# Editing a minibinder against a Streptomyces adhesin domain-containing protein

The target is an adhesin domain-containing protein from Streptomyces.

Target sequence, possibly a single domain: MDIRGGLKRGALTVDVNCQGKGQLTVMVKPVGLNFSLKCVDGKVTSTSNQLELKRTREHGTVSVTAPSRVRWALTVGR

Starting binder: MVEIEVDLSLLRRVSPDDPAFRIAEADFPDEVIEQVKRRIRERRGSEVLVIFAFDGKVLPANGFPRRRAG

Predicted structure:
């Protein structure tokens, strides 16, 4: 049943900004996009990744794994 | 290592003037806040999900889930 929470087909951009020393990993499910970002002290590190959803999906999640010392912002857009 | 997972069903329109950014300003560099706002402006009212996290905690934001279905 797809009432809401469906993820429309099309482009999806996943942006991360981080500061603090550590590795940050992002995973978008179920489409399988994943990438990592090396965050550092003293400056903001940023990355942007785009994926194309070839069909509308019932569900989608994004997860971020990073050390607690890392400050990060995730921006997902279409 | 801390993992935070968010449902993409939370995508919705966000203003760069959203009050949640004032909360994030207390704990995040100005550059982070401004880069996020820039991305929102580039989207021109498209659906966006924004999450700010620090110290293993997620700050309240427009797309922050208050409760996960089990």
């Amino acid at each position: 049943m797809d009432i809401r929470g469906g993820l429309k087909r099309g482009a999806l951009t996943v942006d991360v900004n981080c500061q603090g020393k550590g590795q940050l990993t992002v995973m978008v499910k179920p489409v399988g996009l994943n990438f990592s970002l090396k965050c550092v002290d003293g400056k903001v590190t940023s990355t942007s990744n785009q994926l194309e959803l070839k069909r509308t999906r019932e569900h989608g999640t994004v997860s971020v794994t990073a050390p607690s010392r890392v400050r990060w912002a995730l921006t997902v857009g279409r | 290592m801390v993992e935070i997972e968010v449902d993409l069903s939370l995508l919705r329109r966000v203003s760069p003037d959203d009050p949640a950014f004032r909360i994030a300003e207390a704990d995040f560099p100005d550059e982070v806040i401004e880069q996020v706002k820039r991305r929102i402006r580039e989207r021109r009212g498209s659906e966006v999900l924004v999450i700010f996290a620090f110290d293993g905690k997620v700050l309240p934001a427009n797309g922050f889930p208050r409760r996960r279905a089990g």

Every structure and binding outcome here is a computer prediction, not a measurement.

## Round 1: What does L49F do in the second strand?

Binder Leu49 makes a backbone hydrogen bond with target Val76.

Result: Predicted affinity is about the same, and the starting design remains the incumbent. Phe49 keeps the bond and reaches target Arg78, but the binder's second helix loses some contact with target Asn17, perhaps offsetting the gain.

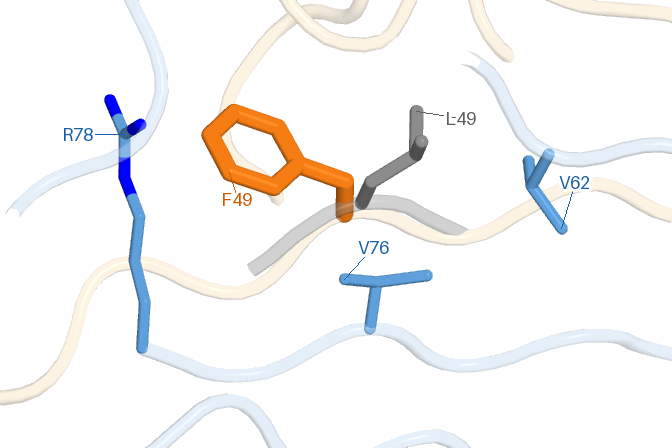
L49F, with the old side chain in gray, the new one in orange, and target Val62, Val76 and Arg78 in blue. Here and below, any dashes link polar atoms that lie close in one sampled model; a bond that most other predictions lack is treated as absent in the text.

## Round 2: Does S46E suit the loop before that strand?

Binder Ser46 hydrogen-bonds to the backbone of target Arg78.

Result: The edit is predicted to be harmless, but is not adopted. Glu46 gives up the bond and only grazes Arg78, which suggests that the bond contributes little.

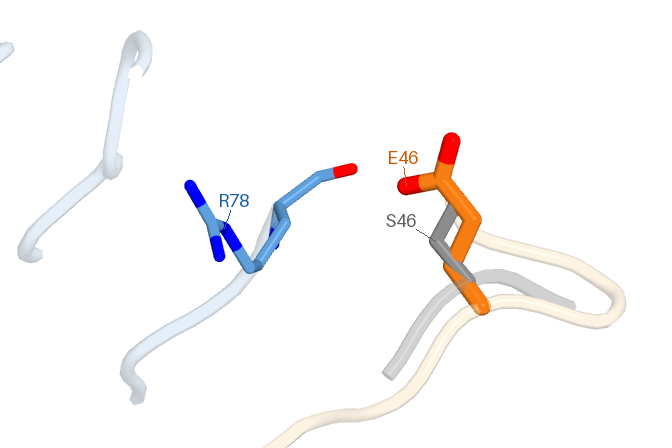
S46E beside target Arg78.

## Round 3: How does the second helix take E31W?

Binder Glu31 rests against target Val44.

Result: The variant comes out behind in the prediction. Trp31 still meets Val44, while contacts elsewhere with target Thr13, Asn17 and Ser63 are lost and a bond to Ser68 appears. The bulky ring may shift the binder's seating.

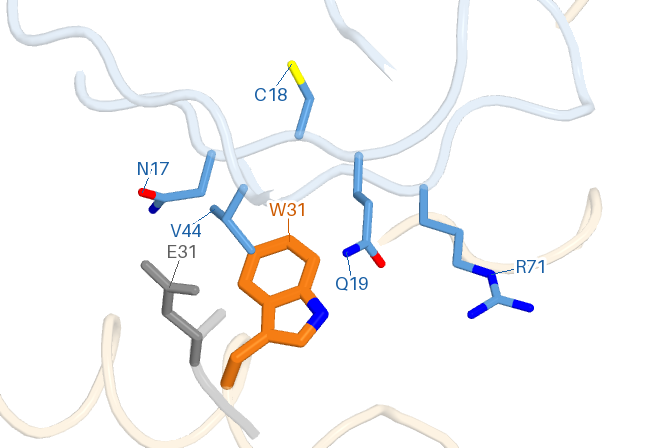
E31W near target Asn17, Gln19 and Val44.

## Round 4: What happens with S46R?

Binder Ser46, bonded to the backbone of target Arg78, now becomes long and positively charged.

Result: Predicted affinity is higher, and S46R joins the incumbent. Arg46 lies against Arg78 without the hydrogen bond. Arginines can stack despite their like charges, and the target chain's negative terminus is also here, so either might contribute.

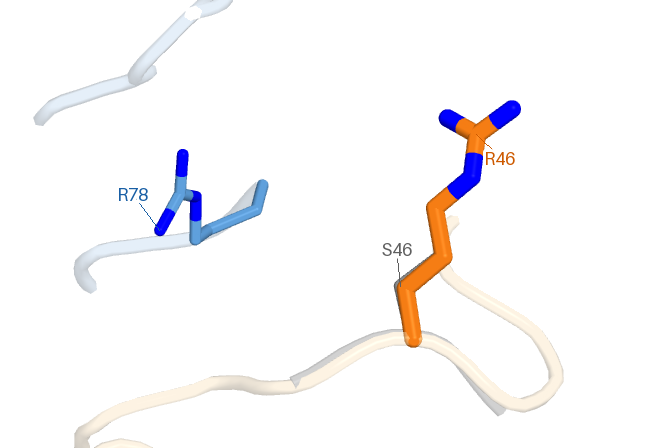
S46R beside target Arg78.

## Round 5: What do Q35R/I51V do together?

In the binder's second helix, Gln35 hydrogen-bonds to target Asn17 and Ser46. In its second strand, Ile51 touches target Trp72 and Leu74, pairing with the latter's backbone.

Result: The pair is predicted to strengthen binding, and both edits are carried forward. Arg35 touches Asn17 without glutamine's hydrogen bonds, while the smaller Val51 keeps isoleucine's contacts. These contacts do not explain the gain, and neither edit can be credited alone.

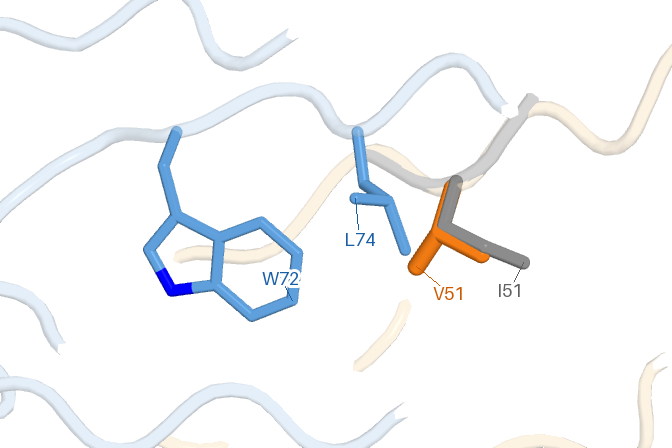
I51V with target Trp72 and Leu74.

## Round 6: Does the hydroxyl of F54Y matter?

Binder Phe54, at the end of the second strand, leans on target Arg71.

Result: The edit is computed to be neutral, so the incumbent stays. Tyr54 adds a hydrogen bond to Arg71, which may merely replace one with water.

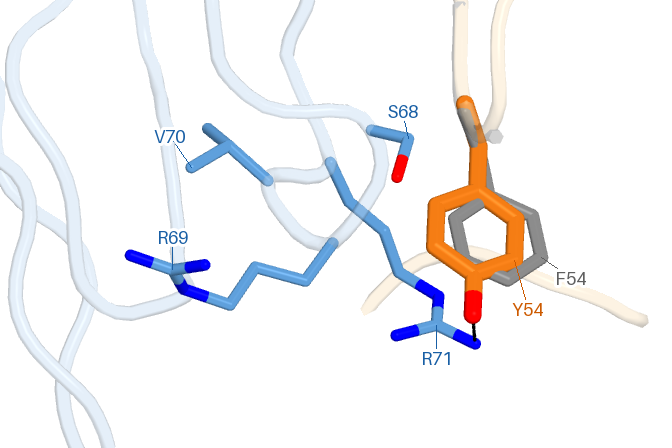
F54Y with target Ser68, Arg69, Val70 and Arg71.

## Round 7: What does L8R change after the first strand?

Binder Leu8 sits in a loop among target Leu7, Gly60, Thr61, Val62 and Val76, with a backbone bond to Gly60.

Result: The swap is predicted to weaken binding. Arg8 leaves that pocket for target Gly5, and the binder's N-terminal contacts rearrange. A charged side chain is probably a poor match for this largely hydrophobic site.

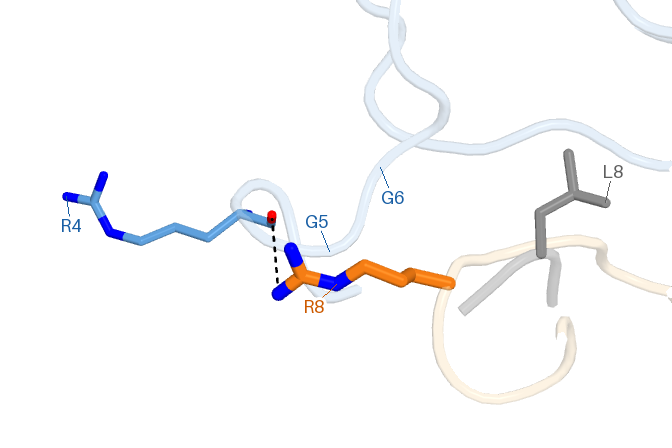
L8R near target Arg4, Gly5 and Gly6, with the old binder overlaid on the new pose.

## Round 8: How does A53M fit the second strand?

Binder Ala53 touches target Trp72 and pairs with its backbone.

Result: Methionine is computed to be unfavorable. It keeps both interactions but finds no new partner, while contacts with target Asn17, Gln19 and Ser63 slip elsewhere. There may be little room for a longer side chain.

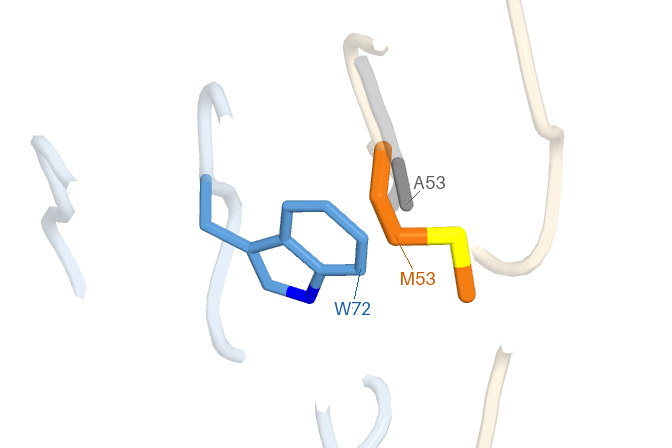
A53M against target Trp72.

## Round 9: What comes of the aromatic pair L49Y/V51W?

Binder Leu49 lies against target Val76, and binder Val51 against target Trp72 and Leu74.

Result: Predicted affinity is far lower. Tyr49 adds a hydrogen bond to target Arg78, Trp51 trades Trp72 for Val76, and binder Glu5 loses its salt bridge to target Lys29. Since position 49 tolerates phenylalanine, crowding by Trp51 is the likelier cause, though it is not tested alone.

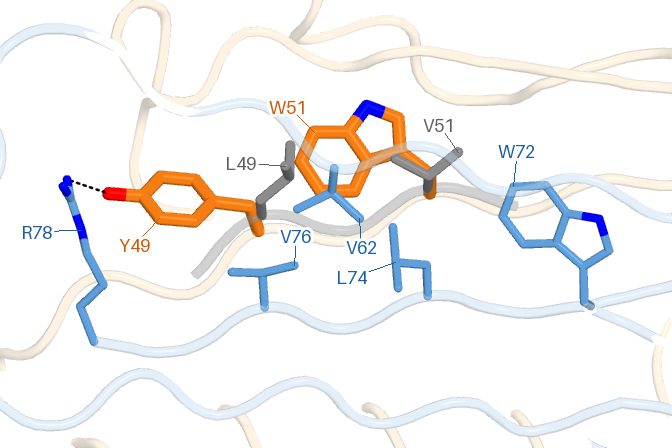
L49Y/V51W with target Trp72, Leu74, Val76 and Arg78.

## Round 10: Does ring type matter in F52H?

Binder Phe52, in the second strand, covers target Ala73.

Result: Histidine comes out behind in the prediction. It still touches Ala73, so the contacts offer no explanation, although a smaller, more polar ring may bury that methyl group less well.

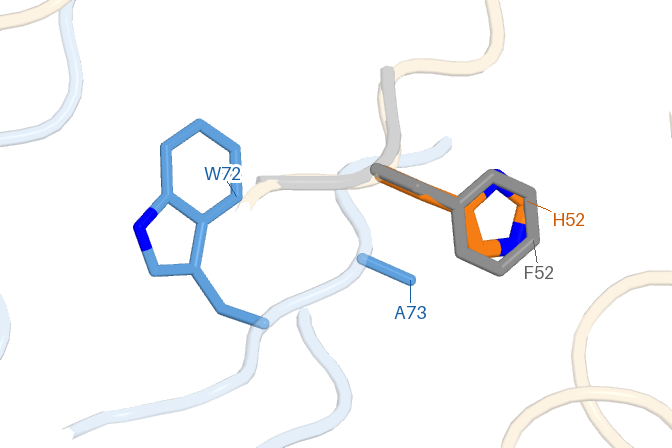
F52H with target Trp72 and Ala73.

## Round 11: What does the charge reversal R46E do?

In the incumbent, binder Arg46 only brushes target Arg78.

Result: The reversal is predicted to be harmful, even though Glu46 makes fuller contact with Arg78. With serine and glutamate about level earlier, the loss probably reflects an advantage of arginine, perhaps its charge, more than a penalty for glutamate.

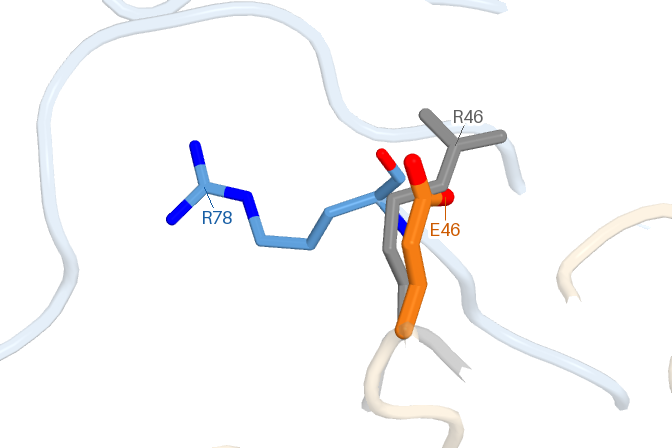
R46E beside target Arg78.

## Round 12: How does the second helix respond to R35Q/R39Q?

Binder Arg35 touches target Asn17, and binder Arg39 forms a salt bridge with target Asp15.

Result: Predicted affinity is lower. Gln35 stays against Asn17, while Gln39 loses the salt bridge and hydrogen-bonds to target Thr75. The missing charge pair is a plausible cause, but the two edits cannot be separated.

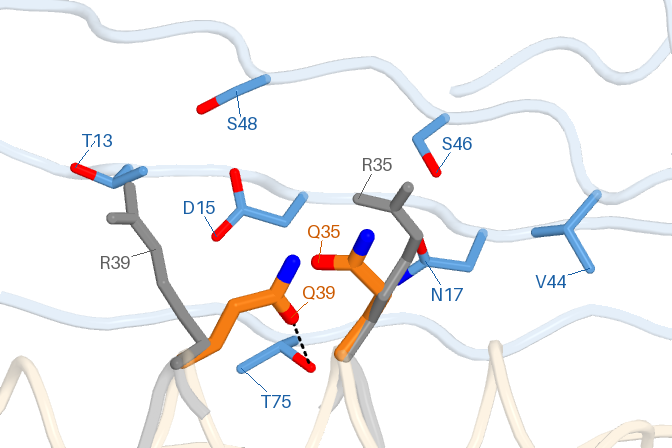
R35Q/R39Q with target Asp15, Asn17 and Thr75.

## Round 13: What does D7L do in the first strand?

Binder Asp7 makes only glancing contact with target Gly60 and Thr61.

Result: The variant comes out far behind in the prediction. It cannot be placed reliably on the target, so its contacts are unknown. Aspartate may help shape the binder's following loop, which carries Leu8, but that is conjecture.

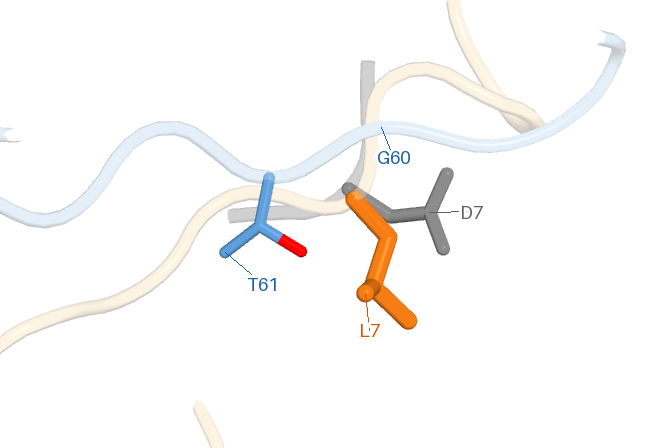
D7L near target Gly60 and Thr61.

## Round 14: Does ring size matter in F54W?

Binder Phe54 still rests on target Arg71.

Result: Predicted affinity hardly moves, and phenylalanine stays. Trp54 keeps that contact and binder Asp55 gains a salt bridge to Arg71, while some packing against target Asp15 and Leu74 is lost. All three rings tried seem to serve similarly.

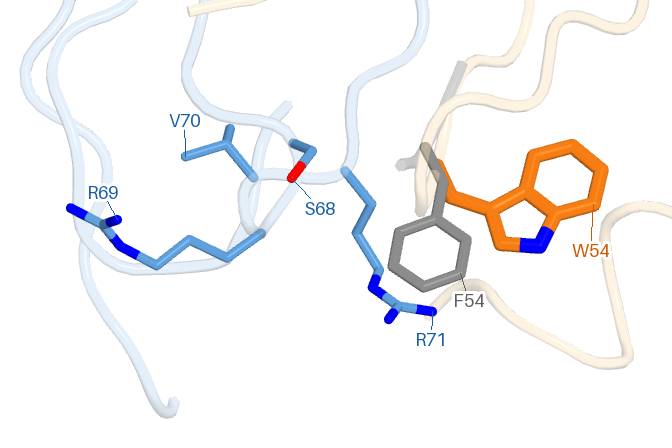
F54W with target Ser68, Arg69, Val70 and Arg71.

## Round 15: How does V32F sit in the second helix?

Binder Val32 contacts target Asn17 and Val44.

Result: The edit is computed to be unfavorable. Phe32 additionally reaches target Cys18, Gln19, Arg71, Trp72 and Ala73, but binder Pro29, Glu31 and Leu49 lose contacts. The ring may act as a wedge, touching more of the target while displacing other residues.

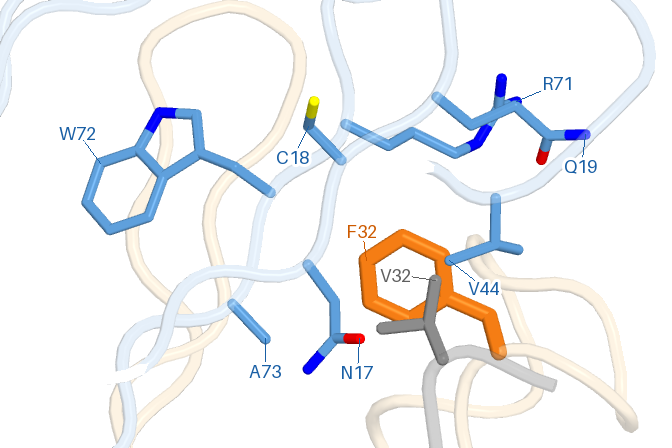
V32F among target Asn17, Gln19, Val44 and Trp72.

## Round 16: What follows from E3L?

Binder Glu3, in the first strand, lies against target Ser63.

Result: The change is predicted to be harmless and leaves the incumbent in place. Leu3 only skims target Ser63, Val64 and Thr65, suggesting a minor role for this side chain.

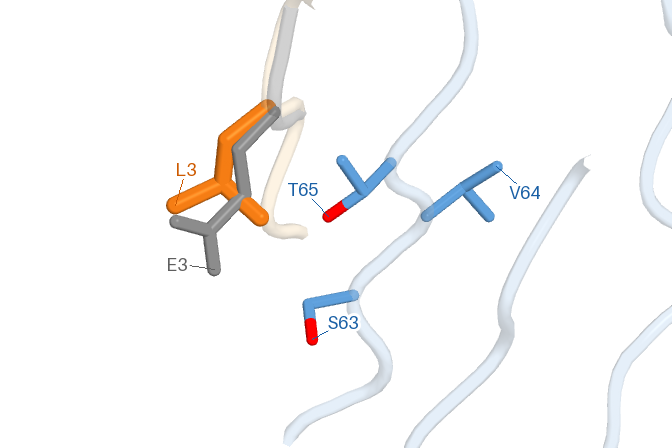
E3L near target Ser63, Val64 and Thr65.

## Round 17: Does side-chain shape matter in L11M?

Binder Leu11, in the loop after the first strand, touches target Val76 and Arg78.

Result: Methionine is predicted to be helpful and enters the incumbent. Its partners are the same, so the reason is unclear; a flexible, unbranched chain may settle against them more comfortably.

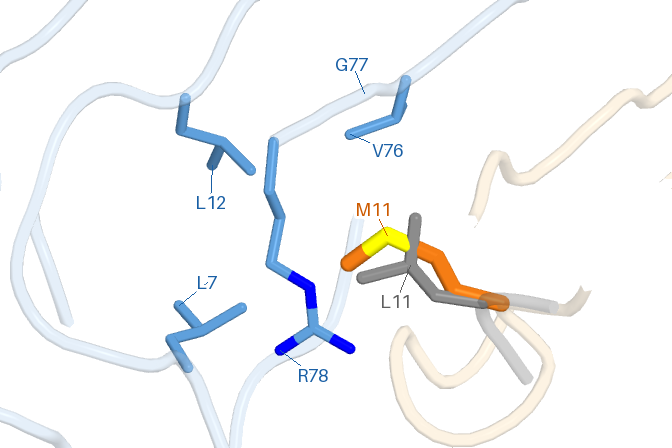
L11M with target Leu7, Leu12, Val76 and Arg78.

## Round 18: What do I4W/M11Y do together?

Binder Ile4, in the first strand, touches target Trp72 and pairs with the backbone of target Val64. Binder Met11 contacts target Val76 and Arg78.

Result: The pair is predicted to weaken binding greatly. Both new residues keep those partners, but packing against target Ser63 is lost, as is the salt bridge from binder Glu47 to Arg78. Either ring, or both, may be too bulky.

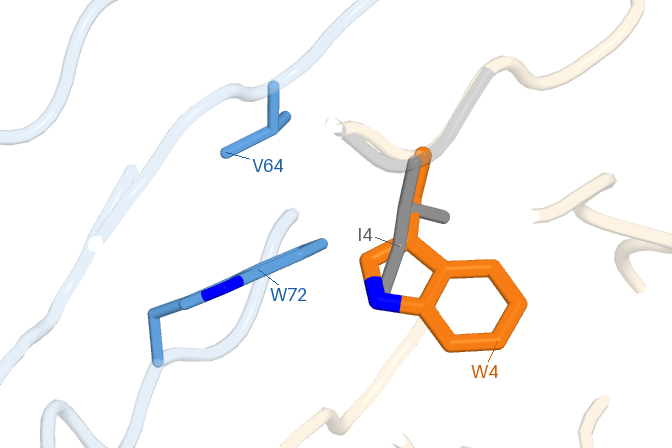
I4W with target Val64 and Trp72.

## What does this target want from a binder?

The best design carries L11M/Q35R/S46R/I51V and comes out far ahead of the start in the prediction, with a confidently modelled interface.

Final binder: MVEIEVDLSLMRRVSPDDPAFRIAEADFPDEVIERVKRRIRERRGREVLVVFAFDGKVLPANGFPRRRAG

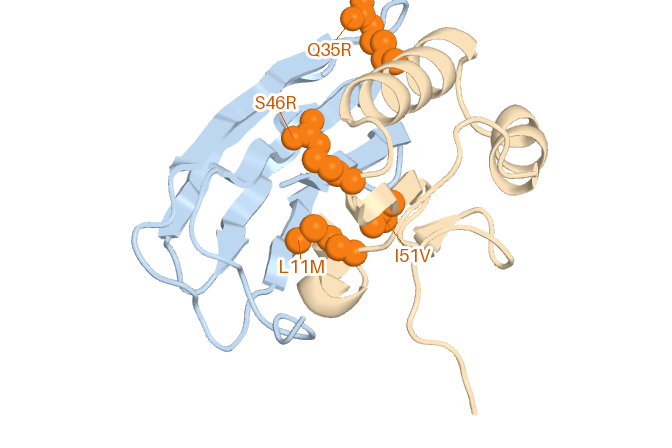
The final complex, with the target in pale blue, the binder in pale orange and the changed side chains as orange spheres.

The predictions favor a binder that pairs two strands with the target's backbone. Binder positions 2, 4 and 6 bond to target Ala66, Val64 and Val62, and positions 49, 51 and 53 to target Val76, Leu74 and Trp72. Around this frame, they favor small to medium hydrophobic side chains on the binder: Leu8 in its pocket, Met11 by target Val76, and Ile4, Val51 and Ala53 around target Trp72. Phenylalanine is preferred to histidine at binder position 52, while positions 3, 49 and 54 tolerate some variety.

Among polar binder residues, the predictions favor Arg46 near the target's C-terminus, the Arg35 and Arg39 pair facing target Asn17 and Asp15, and Asp7 despite its slight contact.

They argue against arginine at binder position 8, leucine at 7, and extra bulk at 31, 32 or 53, as well as the aromatic pairs at 4 and 11 or 49 and 51. No added aromatic ring raises predicted affinity, even when it touches more of the target.